The starting design is a 121-residue nanobody (VHH) directed against an acylphosphatase from Burkholderiales. Its CDR1, CDR2 and framework gather around a proline-rich loop of the target, while CDR3 reaches across the neighbouring strands. The structures are predictions, and changes in binding are judged by computation rather than by experiment.

Target sequence: MNPGDKNEAIECRLVRLRGRVQGVGYRDACLHHARAKGITGWVRNRADGSVEAMLQGSRRELDAMCNWLRDGVPGAWVDALELTQVPPPFDRLDRFERLPSL

Starting nanobody: QVQLQESGGGLVQAGGSLRLSCAASGTTVSTRAMGWYRQAPGKEREFVAAIYRDGGANYADSVKGRFTISRDNAKNTVYLQMNSLKPEDTAVYYCAVAIFSRSSGSLNYYWGQGTQVTVSS

The predicted pose of the binder on its target:
């Protein structure tokens, strides 16, 4: 199977962002950027001060999204991005949304 | 309390066929992506096939054209039809489902206990 074809494999990543990432508009920035790039998934705050997101898209799209999450949000300061690849099977998501804080 | 129970494994000669079943409880197979993995002795567990809510399927390159994943919603069961079996298909086969809980925000994998498939020459 050729990953460069129109049927490029969709990957799923769970990311945790630590640092100054809450109270700075991070989730809204993430939401708008993901939607603009066609990435589906969700983003939420966690009680420990981190931001957590699930991202679905091609490897290329998710690599670019994760690079943006590290540096692309004005006012945020990301100390760490922890990434876990979610192996198939996983439910495909139709949109990108904010979830309630946990 | 999601439980997956595989069945249908056994000993078969090369070139033969088997159908594996994965009966699910505590979840509904028609609403989930579900899949099969396998693990041969001394090797890492590897992806075999997945079926998605919309009925689409994905396969490992090593089994394309020989294996077919399907489901029977009335029986809450997922199947793996294995044709043209080869000795290298010998492994324990596991059924899997990943469930995201919006209320807890957790993604949890559930695995069956496995069913042995042995392909002899």
């Amino acid at each position: 199977m050729n990953p460069g074809d129109k049927n490029e494999a969709i990957e799923c990543r769970l990311v945790r962002l630590r640092g100054r990432v809450q109270g700075v508009g991070y989730r809204d920035a993430c939401l708008h950027h993901a939607r603009a790039k066609g990435i589906t998934g969700w983003v939420r705050n966690r009680a420990d001060g981190s931001v957590e997101a699930m991202l679905q898209g091609s490897r290329r799209e998710l690599d670019a999204m994760c690079n943006w999450l590290r540096d692309g949000v004005p006012g945020a300061w990301v100390d760490a991005l922890e990434l876990t690849q979610v192996p198939p099977p996983f439910d495909r998501l139709d949109r990108f949304e904010r979830l309630p804080s946990l | 309390q999601v439980q997956l129970q595989e069945s249908g494994g056994g000993l078969v000669q090369a070139g033969g066929s088997l159908r594996l079943s994965c009966a699910a409880s505590g979840t509904t197979v028609s609403t989930r992506a579900m899949g099969w993995y396998r693990q041969a002795p001394g090797k890492e567990r590897e992806f075999v096939a997945a079926i998605y809510r919309d009925g689409g399927a994905n396969y490992a390159d090593s089994v394309k054209g020989r294996f077919t994943i399907s489901r029977d919603n009335a029986k809450n069961t997922v199947y793996l039809q294995m044709n043209s079996l080869k000795p290298e298909d010998t492994a324990v086969y596991y059924c899997a489902v990943a469930i995201f809980s919006r209320s807890s925000g957790s993604l949890n994998y559930y695995w069956g206990q496995g069913t042995q498939v042995t392909v002899s020459s």

Residues are numbered sequentially along each chain, not by an antibody scheme. The binder's framework residues Tyr37 and Phe47 rest on target Pro88, and its Ala33 lies against target Pro89 and Phe90. Salt bridges join binder Arg32 to target Asp91 and binder Arg102 to target Glu97. Every mutation is in the binder, and each candidate is compared with the parent sequence, meaning the best design so far.

The first candidate, Ser104Thr, alters a CDR3 serine that only grazes target Leu102. Predicted affinity is essentially unchanged. Threonine makes the same faint contact, so its extra methyl group seems to have little to press against.

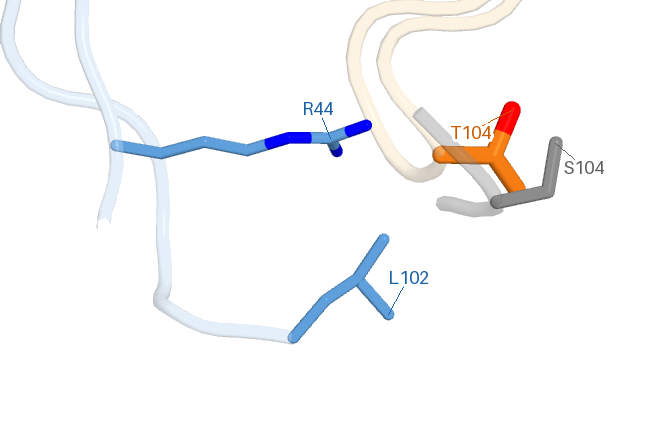
Ser104Thr beside target Arg44 and Leu102, with the old side chain in gray, the new one in orange and target residues in blue. Throughout, dashed lines are the polar contacts of just the one model drawn; the discussion ignores those that don't recur across predictions.

Arg32Asn/Tyr109Asn replaces the CDR1 arginine paired with target Asp91 and a CDR3 tyrosine that lies on target Pro87 and hydrogen-bonds to its backbone. This candidate ranks far worse, and the complex cannot be modelled with confidence. Asparagine offers neither the charge nor the ring, though the cost of each loss cannot be separated.

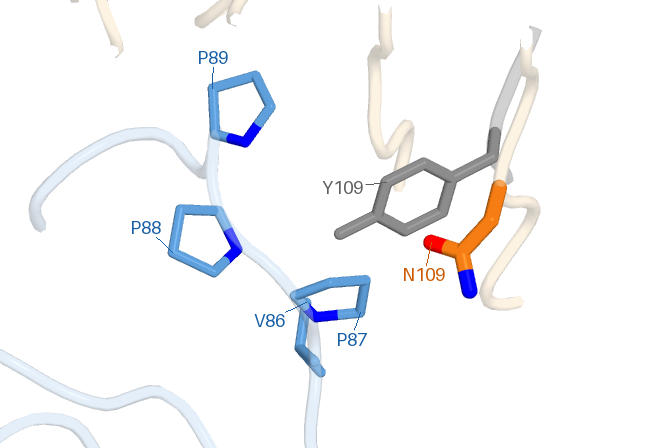
Tyr109Asn and the target loop from Val86 to Pro89.

Asn58Glu changes a CDR2 residue with no stable contact to the target. Predicted affinity rises, and the candidate becomes the parent sequence. Glu58 forms a salt bridge with target Arg92, which suggests the benefit of placing an acid within reach of that positive charge.

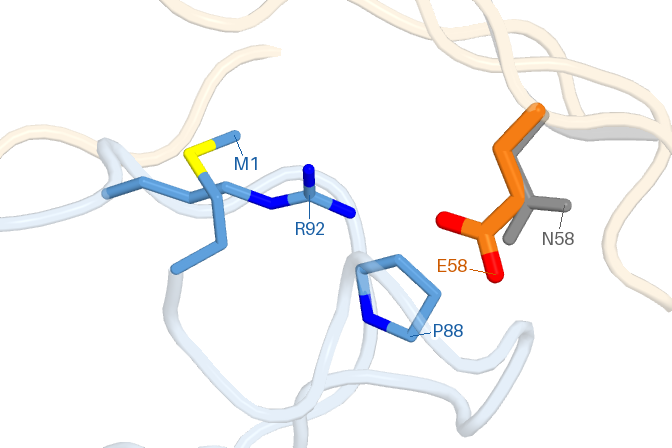
Asn58Glu with target Met1, Pro88 and Arg92.

Glu58Phe/Arg102Tyr puts aromatic rings in place of the residues that pair with target Arg92 and Glu97. The change is expected to hurt binding. Phe58 now touches target Ala9 and Tyr102 rests on target Leu99, but these nonpolar contacts apparently do not repay the loss of two salt bridges.

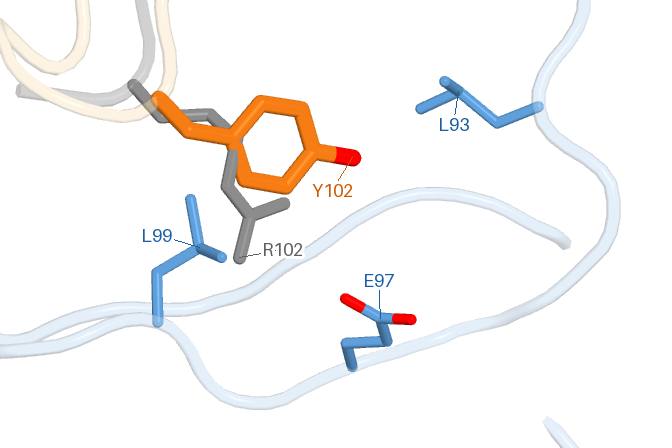
Arg102Tyr with target Leu93, Glu97 and Leu99.

In Phe100Ile/Tyr109Phe, both sites belong to CDR3: Phe100 leans on target Trp42, while Tyr109 covers target Val86 and Pro87 and bonds to the latter's backbone. The candidate is inferior by the score. The binder shifts, Ile100 meets target Met54 instead of Trp42, and Phe109 retains only the packing on Pro87. Binder Gly105 also loses its backbone hydrogen bond to target Arg44. A branched aliphatic residue may be a poor substitute for a ring beside the tryptophan, although either mutation could be responsible.

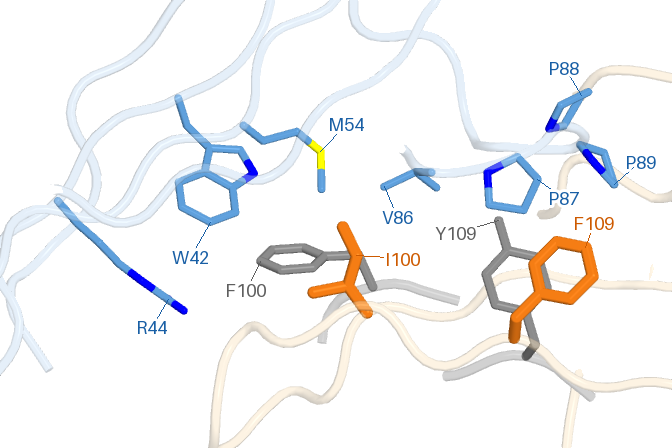
Phe100Ile/Tyr109Phe with target Trp42, Arg44, Met54 and Val86 to Pro89.

Phe100Trp/Tyr109Met revisits the same two residues, which contact target Trp42 and the Val86–Pro87 stretch. Predicted affinity falls. Trp100 spans target Trp42 and Met54, and Met109 touches Pro87 without a hydrogen bond. The backbone bond to target Arg44 passes from binder Gly105 to Arg102. The larger ring may disturb the seating of CDR3, or the tyrosine's contacts may be missed in this setting.

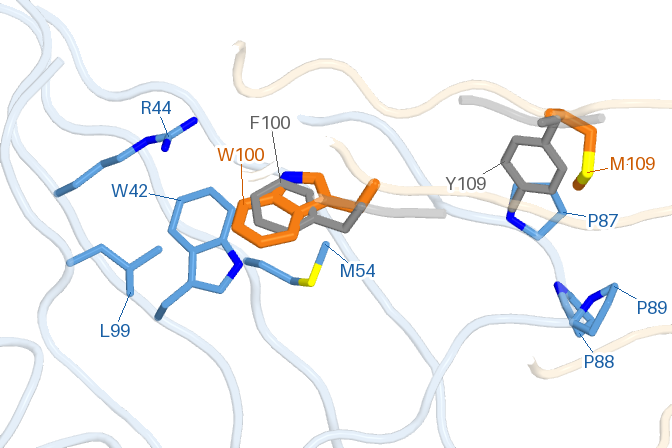
Phe100Trp/Tyr109Met with target Trp42, Arg44, Met54, Pro87 to Pro89 and Leu99.

Val97Asp/Gly105Asp introduces two acids into CDR3, where Val97 brushes target Pro89 and the Gly105 backbone bonds to target Arg44. The candidate ranks worse. Asp105 forms salt bridges with target Arg16 and Arg46, binder Phe100 gains target Met54, and the Arg102 backbone bonds to Arg44, while Asp97 finds no lasting partner. These gains do not explain the decline. One possibility is that a charge is poorly accommodated at the hydrophobic base of CDR3.

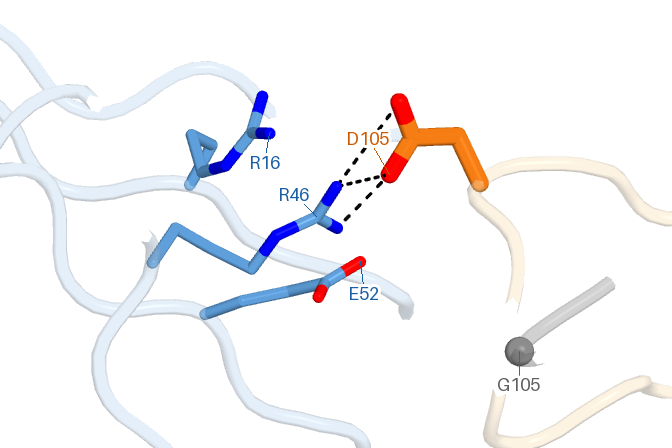
Gly105Asp with target Arg16, Arg46 and Glu52, the old binder laid onto the new pose.

Ala98Arg/Tyr109Phe enlarges a CDR3 alanine that scarcely reaches target Pro89 and Asp91, and removes the hydroxyl from the tyrosine on target Val86 and Pro87. Predicted affinity increases, and both mutations enter the parent sequence. Arg98 lies along target Val86, Pro87 and Phe90 and hydrogen-bonds to the backbone of Pro87 and Pro89. Phe109 moves onto Pro89, and binder Leu107 gains target Met54. Arginine suits such a loop, since its aliphatic stem can cover nonpolar surface while its tip donates bonds to carbonyl oxygens. It appears to take over the tyrosine's role, although it is not tested alone.

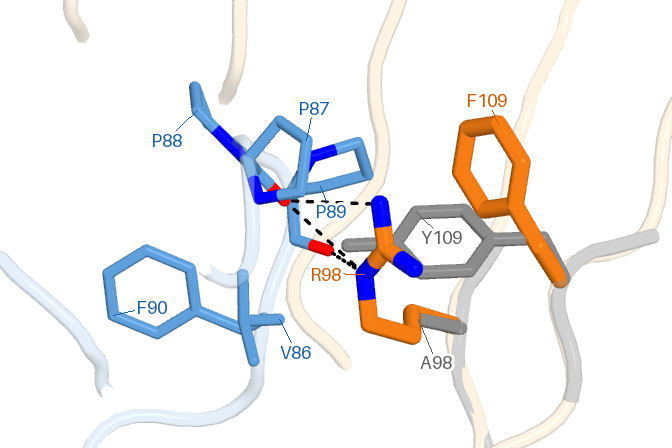
Ala98Arg/Tyr109Phe with the target loop from Val86 to Phe90.

Gly35Val/Arg98Ile alters a CDR1 glycine at the edge of target Pro89, together with the arginine that grips the same loop. Predicted affinity falls sharply, leaving no reliable model of the complex. Isoleucine cannot supply the arginine's hydrogen bonds, and valine may crowd the proline.

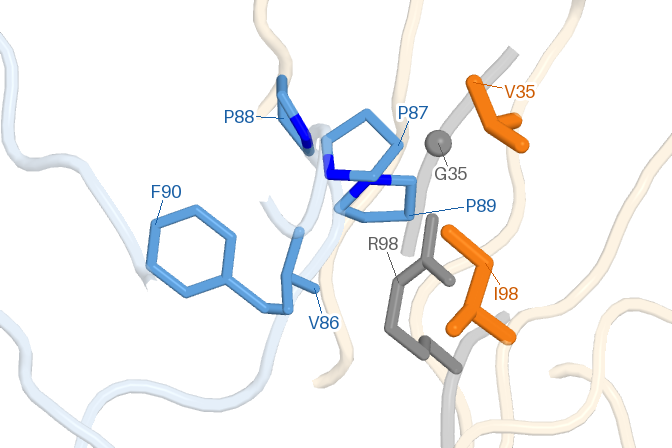
Gly35Val/Arg98Ile with target Val86 to Phe90.

Tyr52Trp/Leu107Val enlarges the CDR2 ring that lies against target Arg92 and shortens the CDR3 leucine that covers target Met54 and Val86. The pair is expected to hurt. Trp52 keeps Arg92 and adds target Pro88 and Phe90, whereas Val107 only skims Met54. Lost hydrophobic contact at position 107 may outweigh the broader ring, but the tryptophan could carry its own cost.

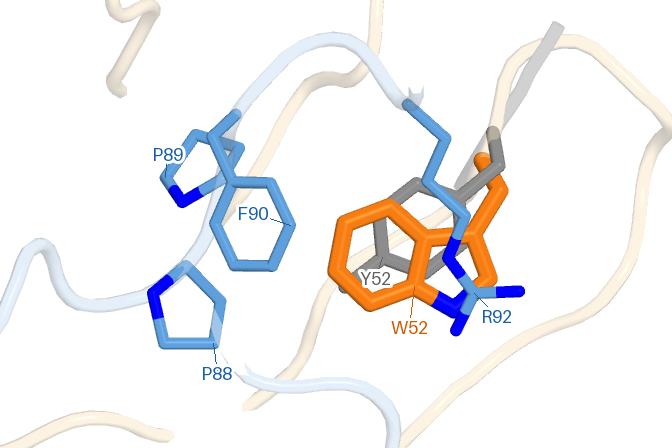
Tyr52Trp with target Pro88, Pro89, Phe90 and Arg92.

Gly105Asn adds a side chain to the glycine whose backbone bonds to target Arg44. Predicted affinity decreases. Asn105 lies against Arg44 and hydrogen-bonds to it, and binder Arg102 gains target Leu99, but binder Phe100 loses Leu99 and Leu107 loses target Met54. A side chain of this size seems to buy local contact at the expense of packing elsewhere in CDR3.

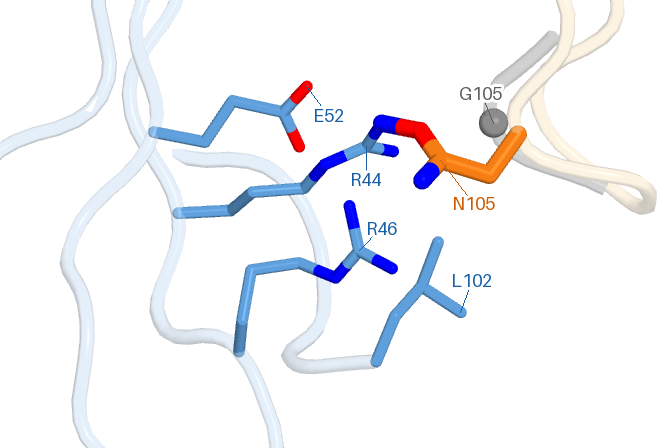
Gly105Asn with target Arg44, Arg46, Glu52 and Leu102.

Tyr52Val exchanges the ring against target Arg92 for a small, branched side chain. The candidate is far inferior by the score, and its placement on the target is uncertain. Since this is a single mutation, the tyrosine itself evidently matters, probably because a flat aromatic face suits the arginine and valine is too short to replace it.

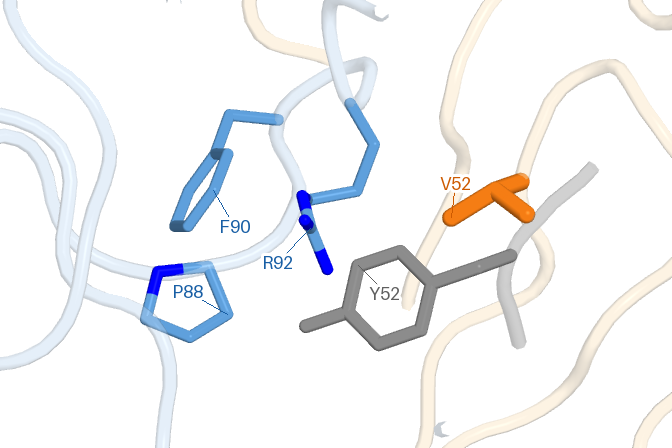
Tyr52Val with target Pro88, Phe90 and Arg92.

Gly105Ser/Ser106Asp changes the glycine bonded to target Arg44 and its neighbour, which has no regular target partner. The ranking holds about level, and the parent sequence is retained. Ser105 hydrogen-bonds to target Arg44, Arg46 and Glu52, while Asp106 remains unengaged. Binder Phe100 trades target Trp42 and Leu99 for Met54, Val86 and Phe90, and Leu107 loses Met54. The new bonds and rearranged packing may roughly cancel.

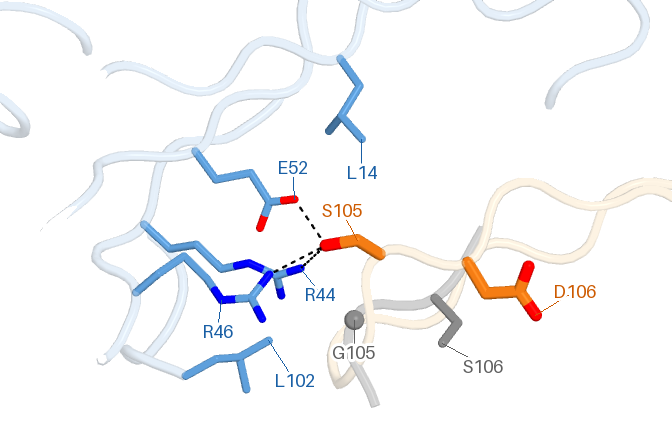
Gly105Ser/Ser106Asp with target Leu14, Arg44, Arg46, Glu52 and Leu102.

Glu58Pro/Phe109Tyr replaces the glutamate, by now only in light contact with target Pro88 and Arg92, and restores the hydroxyl to the ring on target Pro89. Predicted affinity drops steeply, and no dependable binding arrangement emerges. Proline may distort the strand leaving CDR2, or the tyrosine may compete with binder Arg98 for the target backbone.

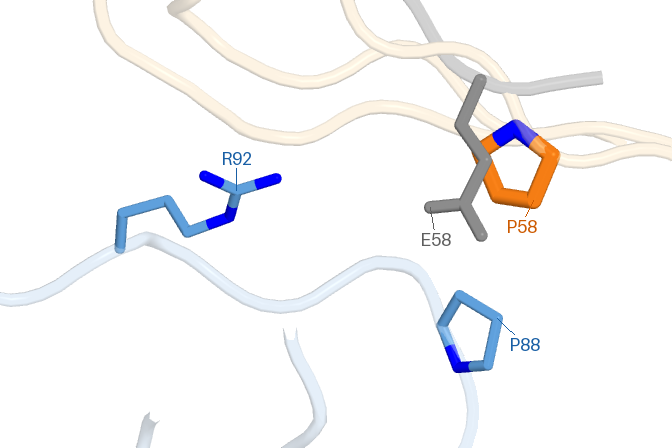
Glu58Pro with target Pro88 and Arg92.

Ala33Arg/Ser104Arg places arginines at two different sites. Ala33 in CDR1 fits against target Pro89 and Phe90 and bonds through its backbone to target Asp91, whereas Ser104 just brushes target Leu102. The candidate ranks much worse and yields no trustworthy complex. Crowding at the closely fitted position 33 is the more plausible cause, though the two mutations are not separated.

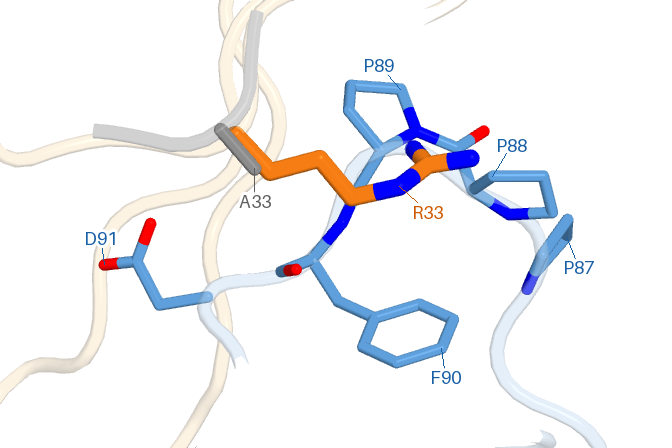
Ala33Arg with target Pro87 to Asp91, the variant laid onto the earlier design's pose.

Thr28Ser trims a CDR1 residue that makes no consistent target contact. The effect on predicted affinity is negligible, and the parent sequence stands. Serine is equally unengaged, as befits a position outside the interface.

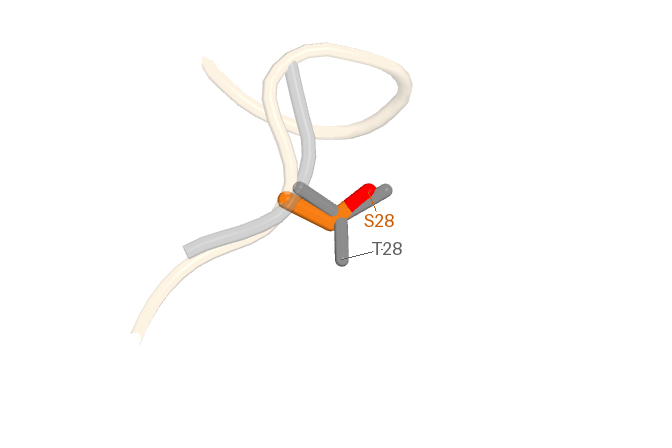
Thr28Ser, with no target residue close enough to be drawn.

Phe100Tyr/Phe109Ile alters the rings resting on target Trp42 and Leu99 and on target Pro89, respectively. The result is superior by the score and becomes the parent sequence. Tyr100 keeps Trp42 and adds a hydrogen bond to target Arg44. Ile109 has no persistent contact, but binder Ala96 now meets Pro89 and Arg102 covers Leu99. The hydroxyl plausibly adds a polar anchor without the bulk of tryptophan, while the smaller residue at 109 may let the target loop settle closer.

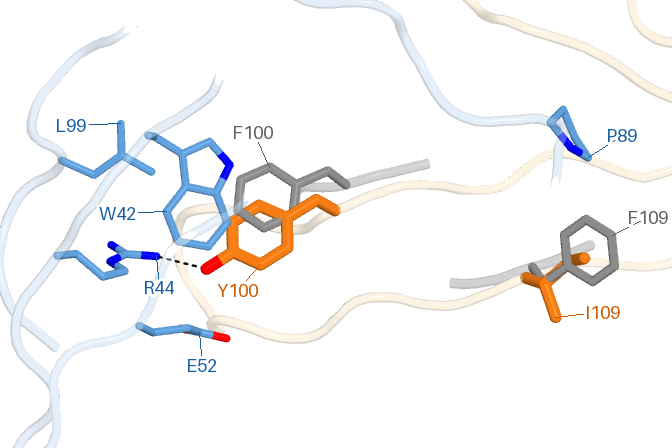
Phe100Tyr/Phe109Ile with target Trp42, Arg44, Glu52, Pro89 and Leu99.

Ala96Lys lengthens the residue at the base of CDR3 that sits against target Pro89. It is expected to hurt binding severely, and the complex is no longer confidently placed. A long, charged side chain probably cannot fit where a methyl group meets the proline ring.

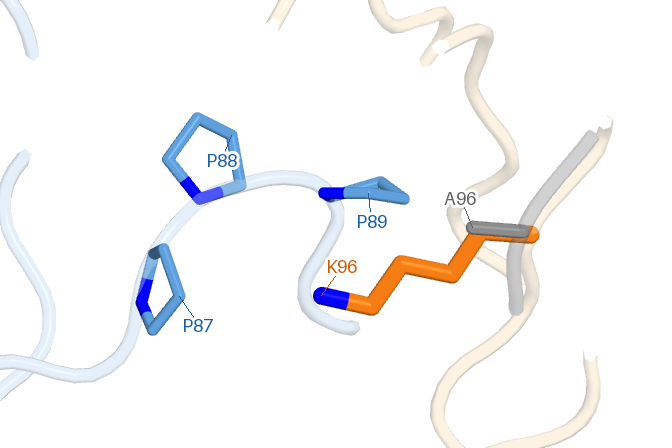
Ala96Lys with target Pro87, Pro88 and Pro89.

The best design overall carries Asn58Glu/Ala98Arg/Phe100Tyr/Tyr109Ile relative to the start. It ranks far better than the starting nanobody, and its interface is predicted with confidence.

Final nanobody: QVQLQESGGGLVQAGGSLRLSCAASGTTVSTRAMGWYRQAPGKEREFVAAIYRDGGAEYADSVKGRFTISRDNAKNTVYLQMNSLKPEDTAVYYCAVRIYSRSSGSLNIYWGQGTQVTVSS

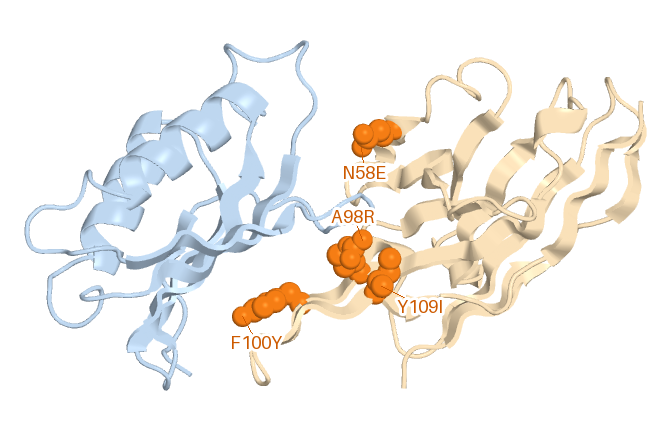
The whole final complex, with the target in pale blue, the binder in pale orange and the side chains that differ from the start as orange spheres.

The predictions favor a binder that encloses the target loop from Val86 to Arg92. Binder Tyr37 and Phe47 cradle target Pro88, the small Ala33 and Ala96 meet Pro89, and Tyr52 presents an aromatic face to Arg92. Arg98 combines nonpolar packing with hydrogen bonds to the loop's backbone, and with it in place position 109 needs no ring. On the target strands, the preference is for tyrosine at binder position 100, against Trp42 and Arg44, and for a leucine at 107 that reaches Met54 and Val86. Position 105 does best with glycine or perhaps serine.

Around this core, binder Arg32, Arg53 and Arg102 complement target Asp91, Asp94 and Glu97. Glutamate is favored at binder position 58, although its salt bridge to target Arg92 does not persist in the final model. The predictions argue against bulk near target Pro89, against shrinking binder Tyr52, and against exchanging salt bridges for small nonpolar contacts. New bonds at position 105 bring no net gain when the packing of CDR3 shifts with them, and conservative changes at positions 28 and 104 make little difference.